The target is the NTP pyrophosphohydrolase of Rathayibacter, possibly a single domain of it.

Target sequence: MTALDQRPGERTAPSEPGTVTISVRSLERMAVAVVHEELGVEVSAIRVRLSDDSGGLALAVSAPVLTEGASTAEGSLLDRLHRDRTAIASRMGALTGRTVSRVDIRVTGTRTPTRATRRVA

Starting nanobody, numbered sequentially along its chain: QVQLVESGGGLVQPGGSLRLSCAASGFTISDYLMGWYRQAPGKQRELVARFYIGVALKYADSVKGRFTISGDNAKNTVYLQMNSLKPEDTAVYYCNAISLPDGDNDDYADYWGQGTQVTVSS

Predicted structure:
């Protein structure tokens, strides 16, 4: 091991990097993408924070939710949100290889998919 | 300046295959939520496949098992391999890139290519 070789010039590392590491920021961005796909709302309105939960992955999601005629039954919206949390957890688990221990959704508003009132005159 | 250029469309018989390419410039595909959409005449544009950092996130139910999205970071290009094509796959296919939140910069950007025509006819 030759002294002083490490400082002059950059590293003369002999080999290519062979490791892929996914940062927490990349995982949060992946979670935003997953939430976008599951909730059907725009990416710009979604925020996700990841944290460690005793070795598992915990997601704190802030997003609006779609309410397709939700005036029919409050339970059907809550049932859908429960399914959405489960789907988000399952997909993040499959994508990350981590156990997802919880998904919390803070509903920041509602969206009604705009369907054209048609036609008109 | 961001640009998305689709290629690889064309006329193909039912049961055939095509591979679409979306070459991106002005950004790195690993930083964006990439996707393929399609629009048939008189229909609304629909998501076909979604892709982020080497991973297929979602496929439309109508294309599952037949289409595969993938990427090549060295070429900054996303692909859509379309197998077992059906007449109902006829559409203009668009590449899409959506910016994801990143620290201090929360600007939303939603970029689209000009599309490539896929025609499946007997």
């Amino acid at each position: 091991m030759t002294a002083l070789d490490q400082r002059p010039g950059e590293r003369t590392a002999p080999s290519e990097p062979g490791t892929v590491t996914i940062s927490v920021r990349s995982l949060e961005r992946m979670a935003v993408a997953v939430v976008h796909e599951e909730l059907g709302v725009e990416v710009s309105a979604i925020r996700v924070r990841l944290s460690d939960d005793s070795g598992g992955l915990a997601l704190a999601v802030s997003a609006p939710v779609l309410t397709e005629g939700a005036s029919t039954a409050e339970g059907s919206l809550l049932d859908r949100l429960h399914r959405d949390r489960t789907a988000i957890a399952s997909r993040m688990g499959a994508l990350t290889g981590r156990t997802v221990s919880r998904v919390d959704i803070r509903v920041t508003g509602t969206r009604t998919p705009t369907r054209a009132t048609r036609r008109v005159a | 300046q961001v640009q998305l250029v689709e290629s690889g469309g064309g006329l193909v018989q039912p049961g055939g295959s095509l591979r679409l390419s979306c070459a991106a410039s002005g950004f790195t595909i690993s930083d964006y939520l990439m996707g393929w959409y399609r629009q048939a005449p008189g229909k609304q544009r629909e998501l076909v496949a979604r892709f982020y950092i080497g991973v297929a996130l979602k496929y439309a139910d109508s294309v599952k098992g037949r289409f595969t999205i993938s990427g090549d970071n060295a070429k900054n290009t996303v692909y859509l391999q379309m197998n077992s094509l059906k007449p109902e796959d006829t559409a203009v296919y668009y590449c899409n890139a959506i910016s994801l939140p990143d620290g201090d910069n929360d600007d939303y950007a939603d970029y689209w290519g000009q599309g490539t025509q896929v025609t499946v006819s007997s």

All structures and binding effects described here come from computation rather than measurement.

Problem: The nanobody's Tyr32, in CDR1, makes no lasting target contact. Its Pro101, in CDR3, rests against the target's Val32 and Val43 and forms a backbone hydrogen bond with Arg29. What do Y32W and P101T do together?

Solution: They are predicted to diminish binding, so the starting design remains the parent. The variant cannot be placed reliably on the target. Proline may shape the loop to fit the valines, but the mutations' effects cannot be separated.

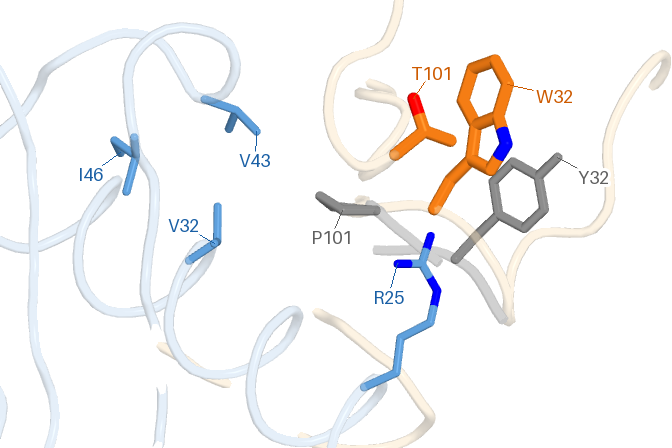
P101T and Y32W near the target's Arg25, Val32, Val43 and Ile46, with old side chains gray, new ones orange and target residues blue. In every panel, a dashed line is a polar contact in that particular model; the text follows the consensus of the predictions, so the two can differ.

Problem: In CDR2, Tyr52 lies against the target's helical Arg29 and Met30, while binder Tyr32 makes no lasting contact. What if Y32F and Y52F remove their hydroxyls?

Solution: Predicted binding is essentially unchanged, and the parent stays. Phe32 is still idle and Phe52 keeps the same neighbors, suggesting that the ring matters more than the hydroxyl.

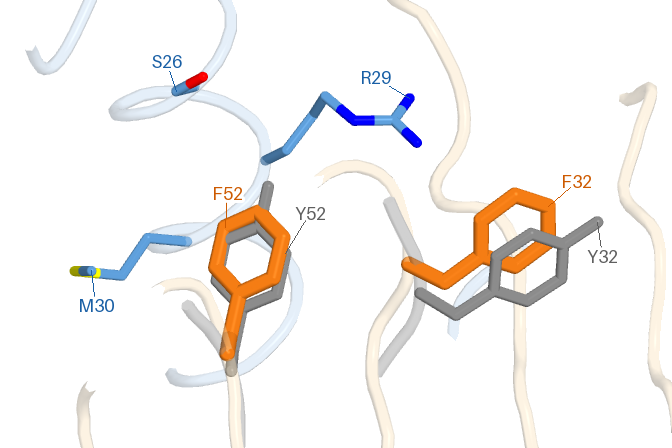
Y52F and Y32F with the target's Ser26, Arg29 and Met30.

Problem: In CDR3, Gly103 has no stable partner, and Asp106 forms a salt bridge with Arg47 on a target strand. How does G103S with D106Y fare?

Solution: The pair is predicted to boost binding and becomes the parent. The binder shifts, Ser103 hydrogen-bonds to the target's Glu28 through both backbone and side chain, and Tyr106 leans on Arg47. Binder Asp31 and Asp102 gain salt bridges to Arg29, though Asp102 also nears Glu28. The new polar anchor plausibly helps, but neither mutation is tested alone.

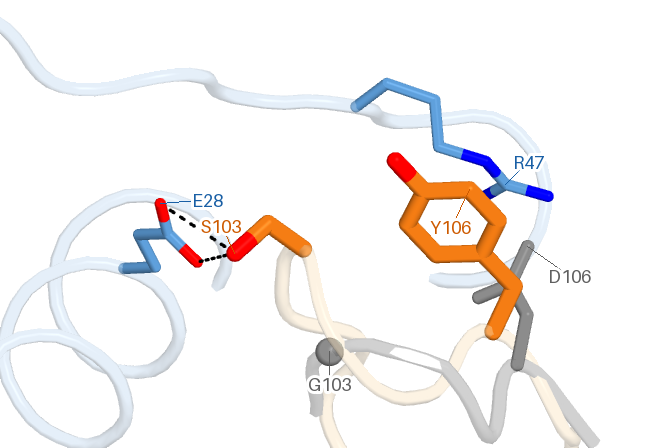
G103S and D106Y with the target's Glu28 and Arg47, the old binder overlaid on the new pose.

Problem: Asp31 in CDR1 now pairs with the charge of the target's Arg29. Does lengthening it through D31E matter?

Solution: Yes, it brings a predicted gain and is carried forward. Glu31 lies against Arg29 without the salt bridge, and binder Tyr52 gains a hydrogen bond to the backbone of the target's Ser26. The longer side chain may fit better, though the contacts offer no firm explanation.

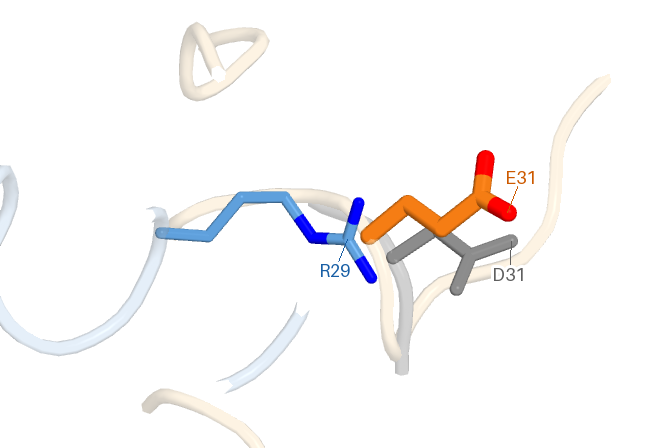
D31E beside the target's Arg29.

Problem: Binder Pro101 covers the target's Val32 and Val43, and Tyr106 touches its Arg47. What follows from P101Y and Y106Q?

Solution: A large predicted loss follows, and the parent is kept. No trustworthy binding pose emerges. As in the first round, replacing proline may disturb the loop, although losing the ring at 106 could also contribute.

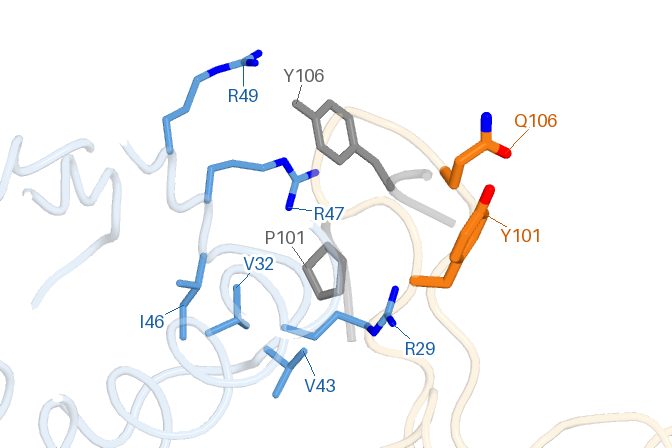
P101Y and Y106Q overlaid on the parent's pose, near the target's Arg29, Val32, Val43, Ile46, Arg47 and Arg49.

Problem: Binder Tyr52 touches the target's Arg29 and Met30 and hydrogen-bonds to Ser26 and Arg29. Leu57, also in CDR2, meets Leu95 on another target helix and makes a backbone hydrogen bond to Arg91. What happens with Y52W and L57R?

Solution: They are predicted to destabilize the complex severely and are dropped. The binder moves, Trp52 only grazes Arg29 and Met30, and Arg57 finds no lasting partner. Binder Ile53, Ile98 and Leu100 lose hydrophobic contacts too. A positive charge may be unwelcome near Arg91 and Leu95.

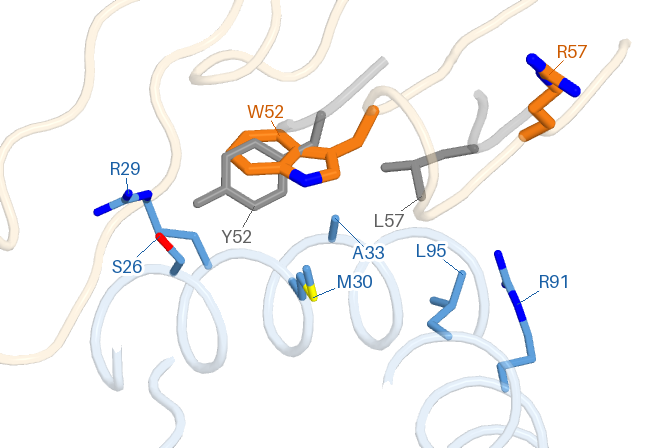
Y52W and L57R among the target's Ser26, Arg29, Met30, Ala33, Arg91 and Leu95.

Problem: Binder Ser103 hydrogen-bonds to the target's Glu28, and Tyr106 rests on its Arg47. How do the nonpolar replacements S103A and Y106L compare?

Solution: This variant is a much poorer predicted binder and is set aside. Ala103 retains only the backbone bond to Glu28, Leu106 still touches Arg47, and binder Tyr52 loses its hydrogen bonds. The missing serine hydroxyl is a likely cause, though leucine may share the blame.

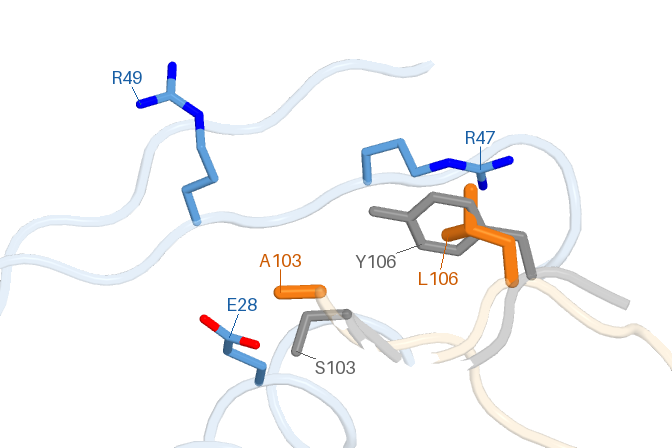
S103A and Y106L with the target's Glu28, Arg47 and Arg49.

Problem: In CDR3, Leu100 nestles among the target's Arg29, Val32, Ala33 and Val43, while Tyr108 touches Ser44. What is the effect of L100M and Y108R?

Solution: Predicted binding diminishes sharply, so the parent stands. The variant's position on the target is too uncertain to interpret. Flexible methionine might fill the patch less well, or arginine might be repelled by this arginine-rich target.

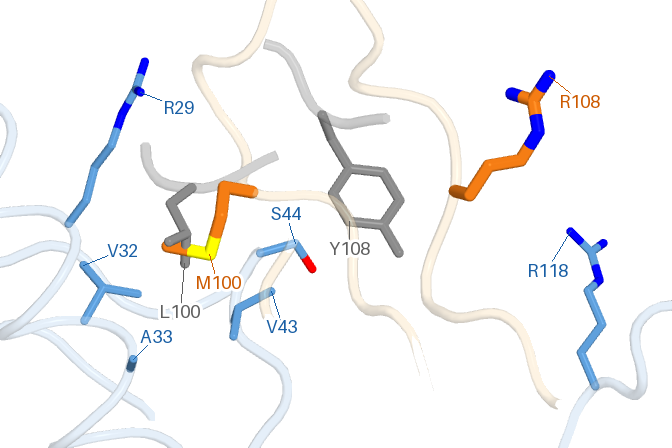
L100M and Y108R near the target's Arg29, Val32, Ala33, Val43, Ser44 and Arg118.

Problem: Arg50 in CDR2 forms a hydrogen bond with the target's His36 and a salt bridge with Glu37. Binder Tyr52 still engages Ser26, Arg29 and Met30. What do R50H and Y52W produce?

Solution: There is no clear predicted gain or loss, and the parent is retained. In a shifted pose, His50 hydrogen-bonds to Glu37 and Trp52 spreads across Ser26, Arg29 and Met30. Tryptophan can evidently fit in this setting, which casts suspicion on L57R in the sixth round.

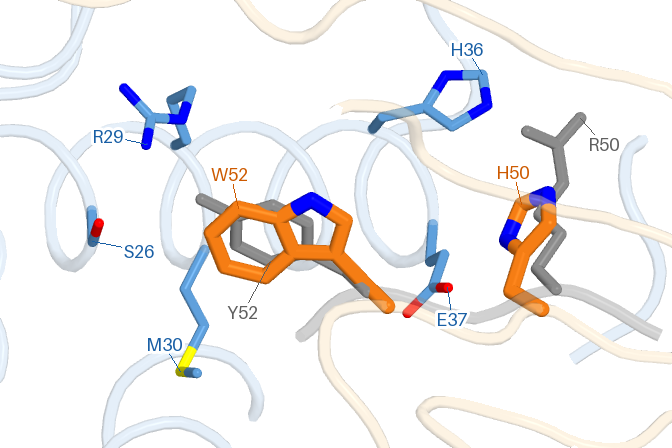
Y52W and R50H with the target's Ser26, Arg29, Met30, His36 and Glu37.

Problem: Leu33 in CDR1 only brushes the target's Ala33, His36 and Val43. What does removing its side chain with L33G do?

Solution: The result is a predicted loss, and leucine stays. Gly33 makes no lasting contact, while the binder's Arg50, Tyr52 and Leu100 lose their links to the target's His36, Ser26 and Val32, respectively. Leucine probably supports its neighbors, so light contact need not mean dispensable.

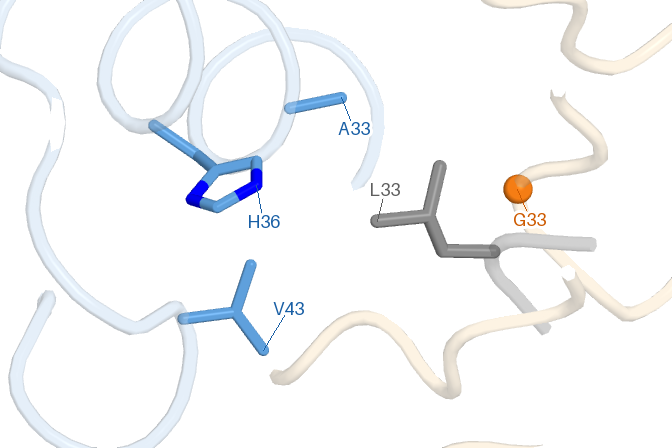
L33G facing the target's Ala33, His36 and Val43.

Problem: The binder's Ser103 holds the target's Glu28 through backbone and side chain. What about another polar residue, as in S103N?

Solution: This lone mutation is predicted to destabilize the complex greatly and is discarded. Asn103 leaves Glu28 and instead touches and hydrogen-bonds to Arg49 on the target's strand. Polarity alone seems insufficient: serine's short reach probably sets the geometry for Glu28.

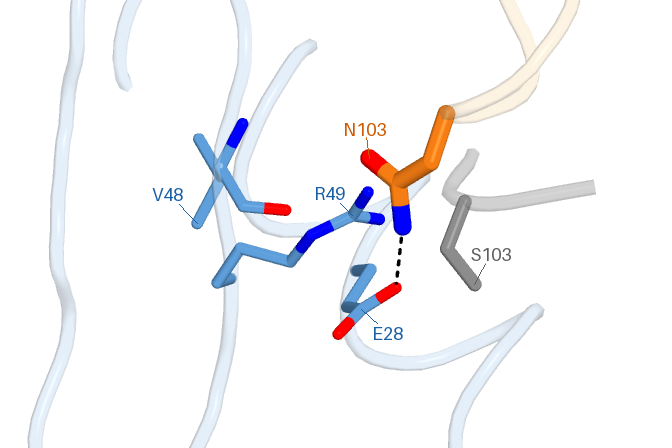
S103N with the target's Glu28, Val48 and Arg49.

Problem: Binder Leu57 meets the target's Leu95 and bonds through its backbone to Arg91. Asp102 in CDR3 touches Arg25 and forms a salt bridge with Arg29, but lies near the like charge of Glu28. How do L57I and D102T fare?

Solution: They yield a better predicted binder, which becomes the parent. Ile57 keeps the Arg91 bond but leaves Leu95, and neutral Thr102 fits against Arg25, Glu28 and Arg29. Relieving repulsion may outweigh losing the salt bridge, although isoleucine's share is unknown.

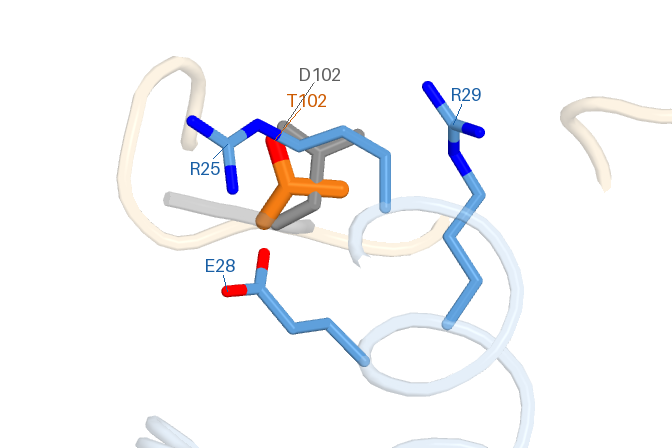
D102T among the target's Arg25, Glu28 and Arg29.

Problem: In CDR2, Tyr52 rests on the target's Arg29 and Met30, and Val55 on its Leu95. What comes of Y52F and V55A?

Solution: Predicted binding holds about level, leaving the parent in place. Phe52 preserves the ring's contacts, while Ala55 scarcely reaches Leu95. Both the hydroxyl and close contact with Leu95 appear to contribute little.

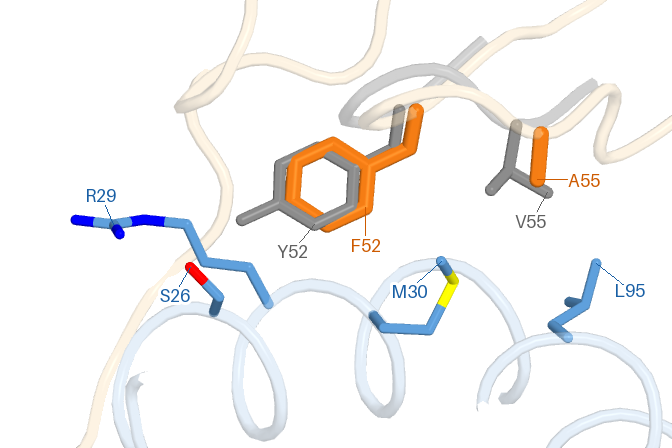
Y52F and V55A with the target's Ser26, Arg29, Met30 and Leu95.

Problem: Binder Glu31 lies along the target's Arg29, and Tyr108 against its Ser44. Where do E31D and Y108N lead?

Solution: They are predicted to diminish binding and are not kept. Asp31 touches Arg29 and regains the salt bridge, while Asn108 hardly meets Ser44. This agrees with the fourth round's preference for glutamate, though the lost ring may also matter.

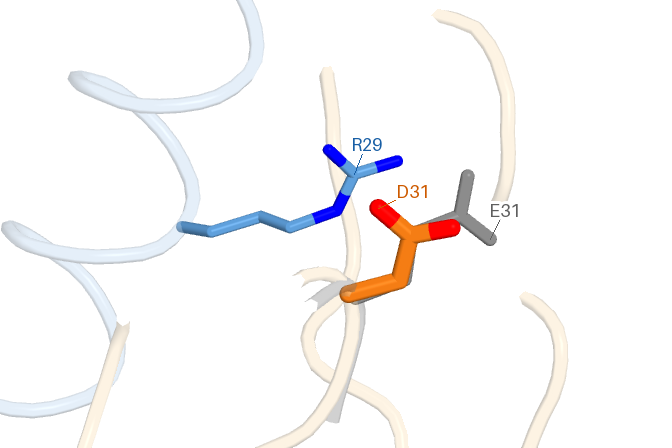
E31D next to the target's Arg29.

Problem: Lys58 in CDR2 touches the target's Glu37 and forms a salt bridge with it. Binder Ser103 now hydrogen-bonds to Arg25 as well as Glu28. What do K58N and S103W do?

Solution: The predicted loss is large, and the parent remains. No dependable pose is found. Bulky tryptophan probably cannot reproduce serine's bonds, and removing the lysine's charge may add to the damage.

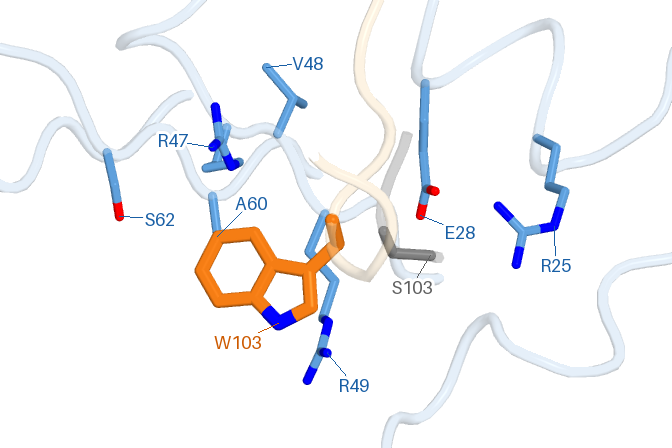
S103W near the target's Arg25, Glu28, Arg47, Val48, Arg49, Ala60 and Ser62.

The best design overall comes from the twelfth round and carries D31E, L57I, D102T, G103S and D106Y. It is a far better predicted binder than the start, with a confidently modelled interface.

Final sequence: QVQLVESGGGLVQPGGSLRLSCAASGFTISEYLMGWYRQAPGKQRELVARFYIGVAIKYADSVKGRFTISGDNAKNTVYLQMNSLKPEDTAVYYCNAISLPTSDNYDYADYWGQGTQVTVSS

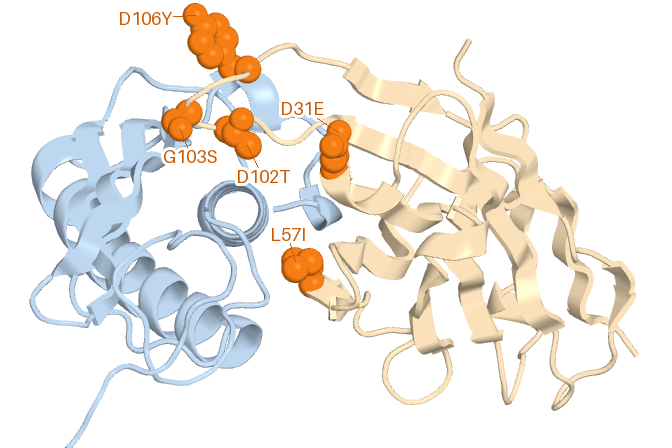
The whole final complex, with the target pale blue, the binder pale orange and side chains that differ from the start as orange spheres.

The predictions favor a binder that follows the target's helix from Arg25 to Glu37, with CDR3 reaching over to Val43 and Arg47. In CDR3, they favor serine at 103 for bonding to the target's Glu28, with neutral threonine beside it at 102 and Asp104 pairing with Arg25. Binder Leu100 and Pro101 cover the hydrophobic patch around the target's Val32 and Val43, while tyrosines at 106 and 108 meet Arg47 and Ser44, though these positions were changed only in pairs.

In the other loops, the predictions favor glutamate at 31 against the target's Arg29, a supporting leucine at 33, an aromatic ring at 52 over Arg29 and Met30, and an aliphatic residue at 57. Binder Arg50 and Lys58 complement the target's Glu37, although histidine at 50 is tolerated alongside Trp52.

The computed results argue against replacing Ser103 or stripping position 33 to glycine and, less directly, against replacing Pro101 or putting arginine at 57 or 108. They also caution against chasing salt bridges for their own sake, since every predicted gain here gives one up at a mutated position.